User: What surface of the target does the binder cover? The target is a DUF4252 domain-containing protein from Prevotellaceae, possibly a single domain of it.

Target sequence: MLTMLPIWGCAQAQQGLNVGALFDGKVVTKAQMRDAEVVEVKVKGRALSKYNLDFYRSYGFQATPEQKAKVDEMVERDRQNAVSSETTRKDGGTTVILTMTPDGPVNRFLCYIAKHNGKRTTLNVVYMEGRVRNIGELRRLIK

Starting minibinder: EERPRRYHVEIDGDNNDRADRLVDALIELVGIVAPENGDDDDRFERYWKRLKELIRAIAEAAEQ

In silico complex, binder last:
């Protein structure tokens, strides 16, 4: 009977973002995950220090048009609250990079990559936070 | 052909070489889709496939 609610101390780095619903399984249900080829990654600790990041979380999957529409709406809502945004549109894909309002000294970034792939679209939603000053610095650190 | 159910990888604490390579691959994915790289459809798909293979290998090793 005990409901296994989210552990407050472990999963809160992306709180306040509309795309959080994607990470919480509200777009791709458990039953849909195999067909969607879901890939989730969460990174903390020393692996990120060379990028001046403290936390990385991503959710990638092969989206149906309906699922893509849901994620697009979430990203648009987050874009409306962003400090700045960059959108790049090329054949077969769209990239949105949002700089969100800092949380004290912690800078926060959302990357949304959508690439058309036949009947589905490959979506990857990436959340990052840390002391890195902006996306430009991150690009310079990537080599 | 057998396909993985889903991939979920968490990396916390001290690193190893696989974790470092995974993080580098994830960050490079962001760099590949940055403004200068929108033209190369095949490059993105190859990178995405390689990323999934790396994550699968890490997940399988963690199950040992």
């Amino acid at each position: 009977m005990l409901t296994m609610l989210p552990i407050w101390g472990c999963a809160q780095a992306q709180q306040g973002l509309n795309v959080g619903a994607l990470f919480d399984g509200k777009v791709v249900t458990k039953a849909q995950m195999r067909d969607a080829e879901v890939v989730e990654v969460k990174v903390k600790g020393r692996a990120l220090s060379k990028y001046n990041l403290d936390f990385y979380r991503s959710y990638g999957f092969q989206a149906t048009p309906e699922q893509k529409a849901k994620v697009d709406e979430m990203v648009e809502r987050d874009r409306q609250n962003a400090v700045s945004s960059e959108t790049t549109r090329k054949d077969g894909g769209t990239t949105v990079i949002l700089t969100m309002t800092p949380d004290g000294p912690v800078n926060r970034f959302l990357c949304y990559i959508a690439k058309h792939n036949g009947k589905r679209t490959t979506l990857n939603v990436v959340y990052m936070e840390g002391r890195v000053r902006n996306i430009g610095e991150l690009r310079r650190l990537i080599k | 052909e057998e396909r993985p159910r889903r991939y979920h990888v968490e990396i916390d604490g001290d690193n190893n070489d696989r974790a470092d390579r995974l993080v580098d691959a994830l960050i490079e994915l962001v760099g590949i889709v940055a403004p200068e790289n929108g033209d190369d459809d095949d490059r993105f798909e190859r990178y995405w496939k390689r990323l999934k293979e790396l994550i699968r290998a890490i997940a399988e090793a963690a199950e040992q």

Advisor: The modelled site spans a face and an edge of a beta sheet, with neighbouring helices and loops. The starting design has no reliable placement on it. All structures and effects on binding here come from computation, not experiment.

User: What does isoleucine in place of Val30, in the binder's first helix, do?

Advisor: It is predicted to strengthen binding greatly and becomes the baseline. The binder now docks convincingly, with Ile30 against the target's Cys111, Met128 and Leu138 and a backbone hydrogen bond to Arg139. The extra carbon probably fills this nonpolar patch better.

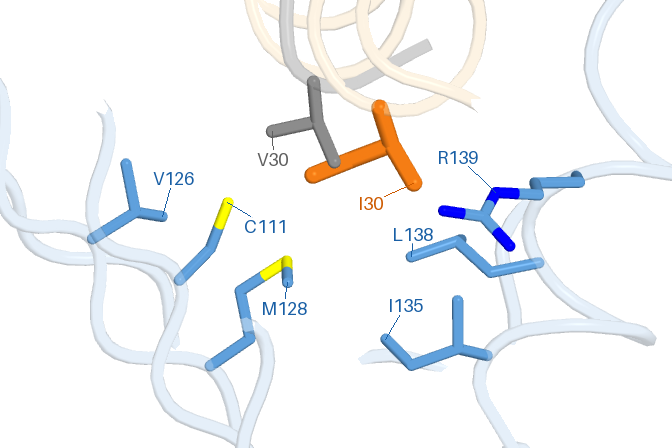
Isoleucine in place of Val30 near the target's Cys111, Met128 and Leu138, with the old side chain gray, the new orange and target residues blue. Only one of the repeated predictions is pictured each time, with dashes for its possible hydrogen bonds; some don't hold up in repeat predictions, and the text doesn't count them.

User: And aspartate in place of Ile27, a turn earlier?

Advisor: Predicted binding weakens sharply, so Ile27 stays. It nestles among the target's Tyr51, Tyr56, Leu138 and Ile142, whereas the variant has no dependable pose. Burying a charge among these greasy side chains is likely to be costly.

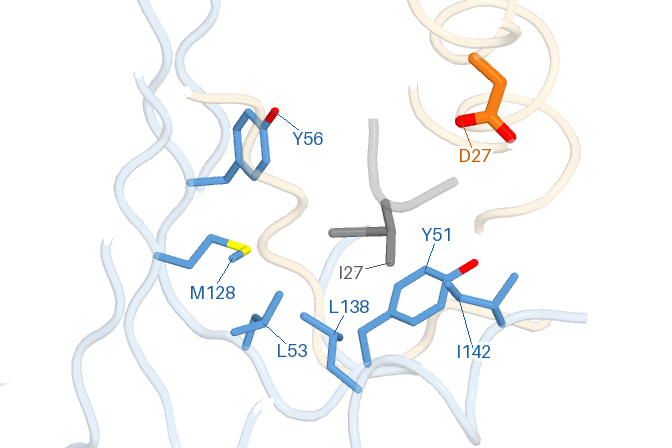
Aspartate in place of Ile27, laid onto the earlier pose, near the target's Tyr51, Tyr56, Leu138 and Ile142.

User: What about leucine in place of Trp48, in the second helix?

Advisor: This step is predicted to weaken binding severely and is discarded. Tryptophan spreads over the target's Val39, Gly60, Thr122 and Asn124; with leucine, the docking becomes uncertain. A broad ring presumably suits the space left by the target's glycine.

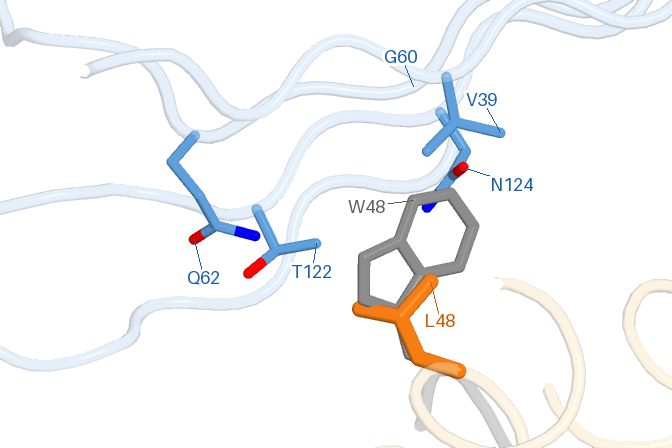
Leucine in place of Trp48, with the target's Val39, Gly60, Thr122 and Asn124.

User: Suppose we put aspartate in place of Ile11 and methionine in place of Leu26?

Advisor: The pair is predicted to weaken binding greatly, and neither is kept. Ile11, on the binder's strand, makes backbone hydrogen bonds with the target's Lys42 and Lys44 and touches Val43. Leu26, in the first helix, meets the target's Val41 and Tyr56. The variant cannot be placed reliably. Aspartate suits strands poorly, but either change could be responsible.

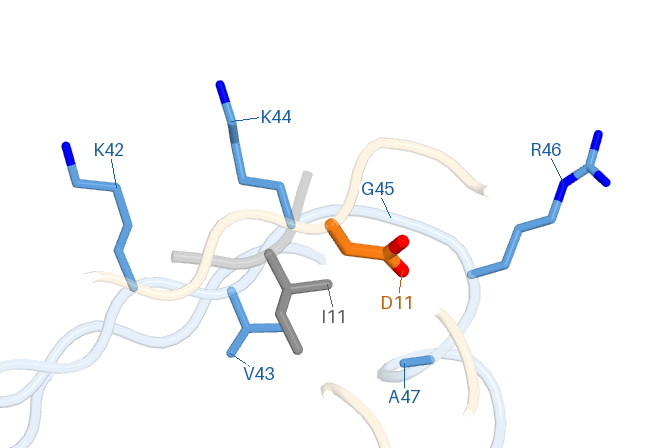
Aspartate in place of Ile11, laid onto the earlier pose, beside the target's Lys42, Val43 and Lys44.

User: How about aspartate in place of Gly13 with phenylalanine in place of Gly31?

Advisor: Together they are predicted to strengthen binding, and both join the baseline. In a loop, Gly13 offers only backbone hydrogen bonds to the target's Lys44 and Arg46; Asp13 adds a salt bridge to Arg46 and contact with Gly45. In the first helix, Gly31 merely grazes the target's Ile142, while Phe31 lies against Ile135, Leu138, Arg139 and Ile142.

Some contacts go, including binder Asp12's salt bridge to the target's Lys44. Charge pairing and nonpolar burial could both help, and their shares cannot be separated.

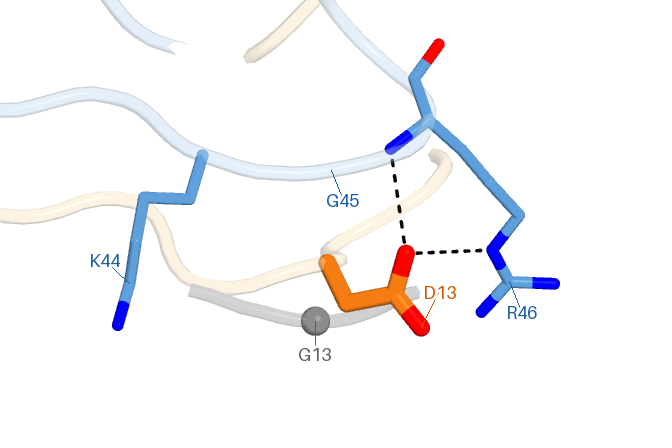
Aspartate in place of Gly13, with the target's Lys44, Gly45 and Arg46.

User: What happens with proline in place of Ala34, in the loop between the helices?

Advisor: Modelled binding strengthens, and proline is carried forward. Alanine only brushes the target's Lys90, Asp91 and Lys115, whereas proline settles against Gly92, Gly93, Thr95 and Lys115. The binder's Pro35 also gains a backbone hydrogen bond with the target's Gly92. The rigid ring may hold this loop in a matching shape.

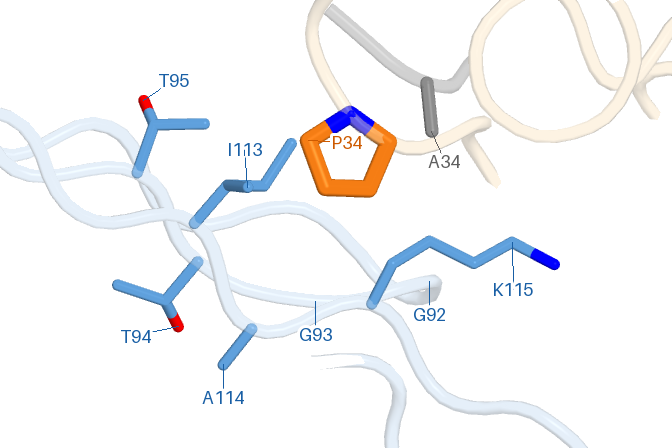
Proline in place of Ala34, with the target's Gly92, Gly93, Thr95 and Lys115.

User: And glycine in place of Arg5, in the N-terminal loop?

Advisor: Predicted binding is essentially unchanged, so the baseline stands. Arginine's salt bridge to the target's Glu37 gives way to backbone hydrogen bonds with Glu37 and Val38, which may compensate.

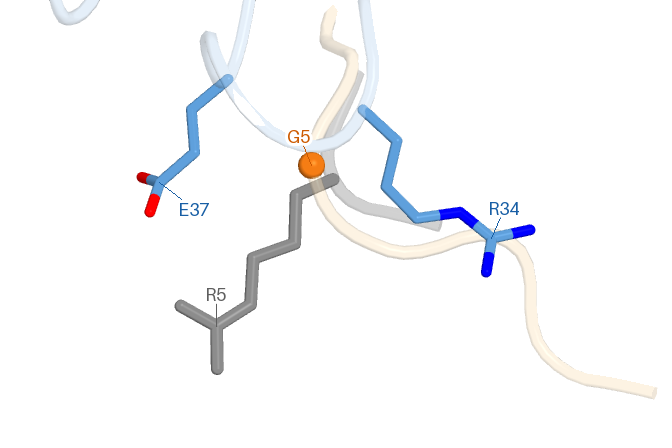
Glycine in place of Arg5, near the target's Arg34 and Glu37.

User: What does arginine in place of Asp24, in the first helix, do?

Advisor: It makes little difference to predicted binding and is not adopted. Aspartate forms a salt bridge with the target's Lys50 and a hydrogen bond with Tyr51. Arginine instead reaches the target's Ile142, touching it and bonding to its backbone. Either charge apparently finds a partner.

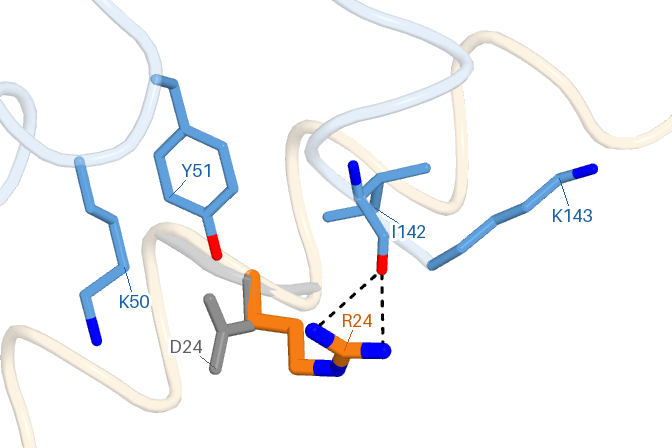
Arginine in place of Asp24, with the target's Lys50, Tyr51 and Ile142.

User: What about isoleucine in place of Val33 together with leucine in place of Trp48?

Advisor: This combination is predicted to weaken binding and is dropped. Loop residue Ile33 rests more firmly on the target's Lys90 than valine does, but Leu48 trades tryptophan's broad footprint for a glancing touch on the target's Thr122. The binder's Pro34 and Pro35 also stop resting against the target's Gly92. The earlier leucine result makes the missing ring the likelier cause.

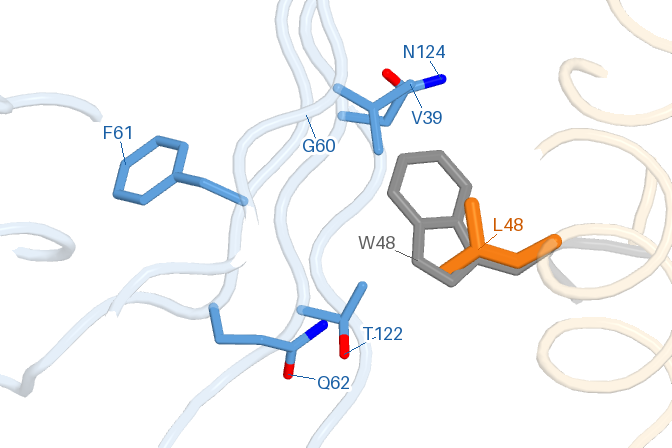
Leucine in place of Trp48, with the target's Val39, Gly60, Thr122 and Asn124.

User: And leucine in place of Ala19, in the first helix?

Advisor: A large weakening of binding is predicted, so alanine remains. It lightly touches the target's Ala47, while leucine finds no lasting partner, and the binder's Asp13 loses contacts with the target's Gly45 and Arg46. The added bulk may displace that loop.

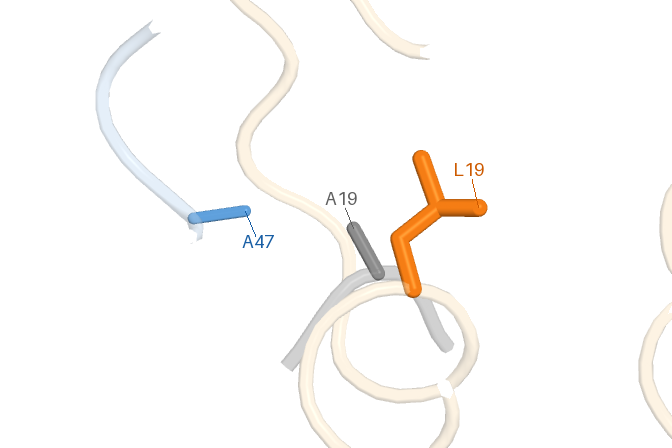
Leucine in place of Ala19, near the target's Ala47.

User: How does leucine in place of Trp48 fare alone on this baseline?

Advisor: It is predicted to weaken binding greatly, and Trp48 stays. Again leucine only skims the target's Thr122, leaving Val39, Gly60 and Asn124 behind. New hydrogen bonds, such as binder His8 to target Glu40, do not make up for it. The milder loss alongside Ile33 hints at some compensation there.

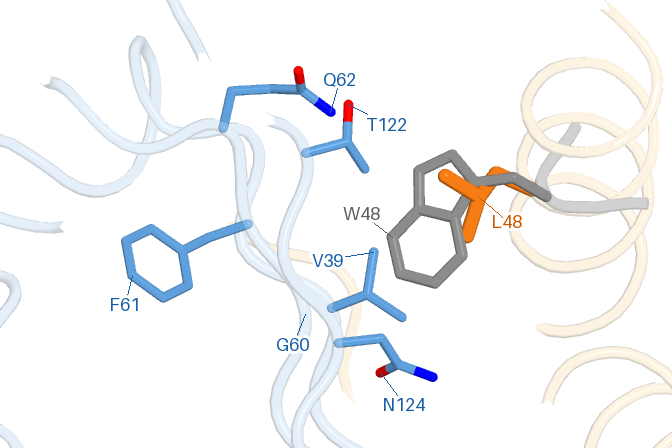
Leucine in place of Trp48, with the target's Val39, Gly60, Thr122 and Asn124.

User: Suppose we use isoleucine in place of Pro35 and tryptophan in place of Glu36?

Advisor: Computed binding weakens steeply, and both are set aside. In the loop between the helices, Pro35 hugs the target's Gly92 and Lys115, while Glu36 forms a salt bridge with Lys90, despite the like charge of Asp91 nearby. Ile35 makes only faint contacts, and Trp36 has just a backbone hydrogen bond to the target's Lys90. Lost loop shape, lost charge or both may explain it.

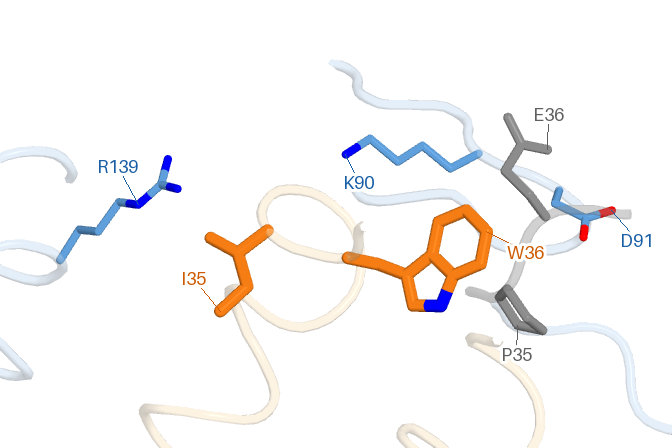
Isoleucine in place of Pro35 and tryptophan in place of Glu36, with the old binder laid onto the new pose, near the target's Lys90, Asp91 and Arg139.

User: What about glutamine in place of Glu2, near the N-terminus?

Advisor: Binding is predicted to stay about the same, and the baseline is retained. Neither side chain keeps contact with the target, so this charge probably matters little.

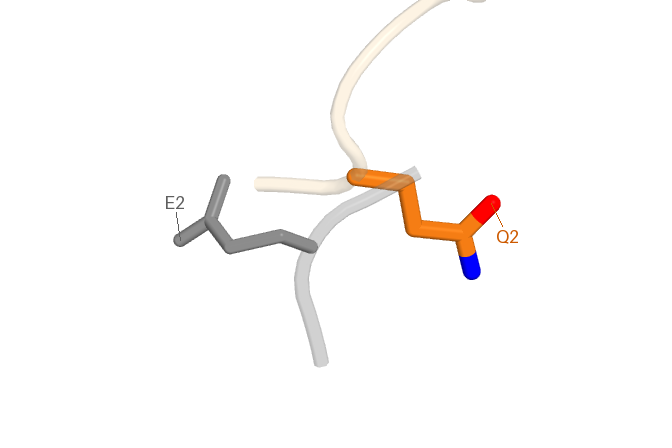
Glutamine in place of Glu2, with the old binder laid onto the new pose and no target residue close enough to draw.

User: And glutamate in place of Pro35 with methionine in place of Glu36?

Advisor: These are predicted to weaken binding and are not kept. Glu35 gives up proline's backbone bond to the target's Gly92 and scarcely reaches Lys90. Met36 leans on the target's Lys115 and makes a backbone hydrogen bond to Lys90, but cannot form the salt bridge. Again, neither change can be singled out.

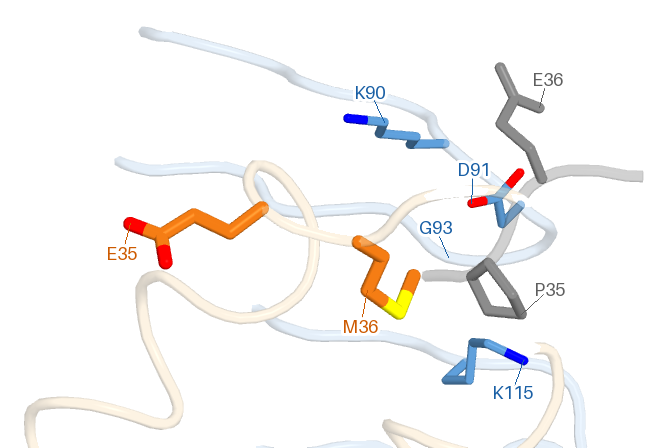
Glutamate in place of Pro35 and methionine in place of Glu36, with the old binder laid onto the new pose, near the target's Lys90, Asp91 and Lys115.

User: How about glycine in place of Arg5 plus isoleucine in place of Val23?

Advisor: The prediction is weaker binding, so the baseline holds. Gly5 gives up the salt bridge to the target's Glu37, leaving only light contacts. In the first helix, Val23 fits against the target's Ala47, Leu48 and Tyr51; isoleucine swaps Leu48 for Val43. Since Gly5 alone is neutral, Ile23 is the likelier cause, perhaps through crowding.

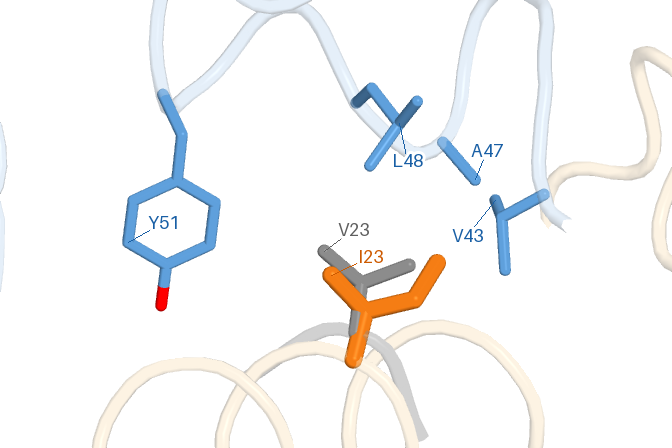
Isoleucine in place of Val23, with the target's Val43, Ala47, Leu48 and Tyr51.

User: What do phenylalanine in place of Glu2 and tyrosine in place of Leu26 do?

Advisor: They are predicted to weaken binding drastically and are dropped. Glu2 has no stable target contact, while Leu26 tucks against the target's Val41 and Tyr56; the variant has no trustworthy pose. Tyrosine may fit that nonpolar spot poorly, though an effect of Phe2 cannot be excluded.

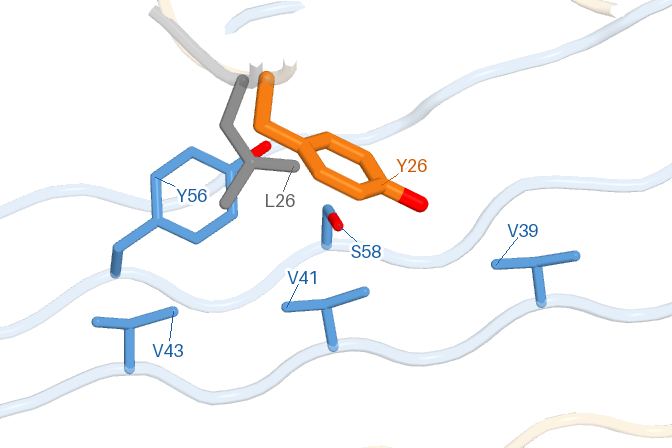
Tyrosine in place of Leu26, with the target's Val41, Val43 and Tyr56.

User: Which design comes out best overall?

Advisor: The one carrying Asp13, Ile30, Phe31 and Pro34. It has a confidently modelled interface and is predicted to bind far more strongly than the start.

Final sequence: EERPRRYHVEIDDDNNDRADRLVDALIELIFIVPPENGDDDDRFERYWKRLKELIRAIAEAAEQ

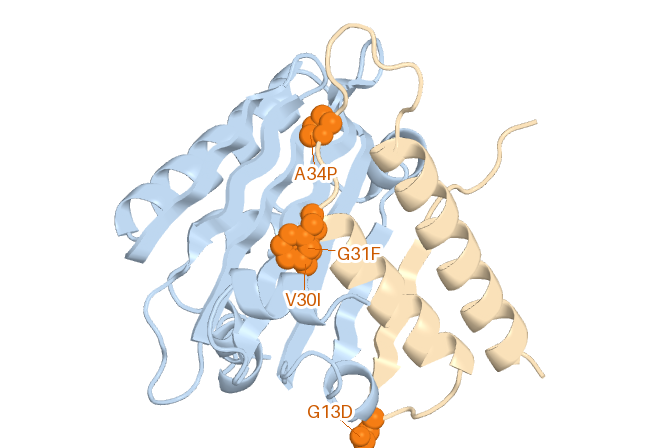
The whole final complex, with the target pale blue, the binder pale orange and side chains that differ from the start as orange spheres.

User: So what does this target want from a binder?

Advisor: The predictions favor a strand, through binder Tyr7, Val9 and Ile11, that pairs with the target's sheet edge from Val38 to Lys44. Beside it, they favor a nonpolar helical face of Val23, Leu26, Ile27, Ile30 and Phe31, covering the target's Tyr51, Tyr56, Met128, Leu138 and Ile142. The binder's second helix needs a broad aromatic, Trp48, over the target's Gly60.

Around this core, the models favor binder Pro34 and Pro35 against the target's Gly92 loop, and acidic Asp13 and Glu36 facing the target's Arg46 and Lys90, though only Pro34 among these is assessed alone. Binder positions 2, 5 and 24 tolerate the single changes tried.

The predictions argue against a charge at binder position 27, bulk at 19 and shrinking Trp48. Less certainly, because the changes come in pairs, they discourage enlarging Val23 or replacing Ile11, Leu26, Pro35 or Glu36.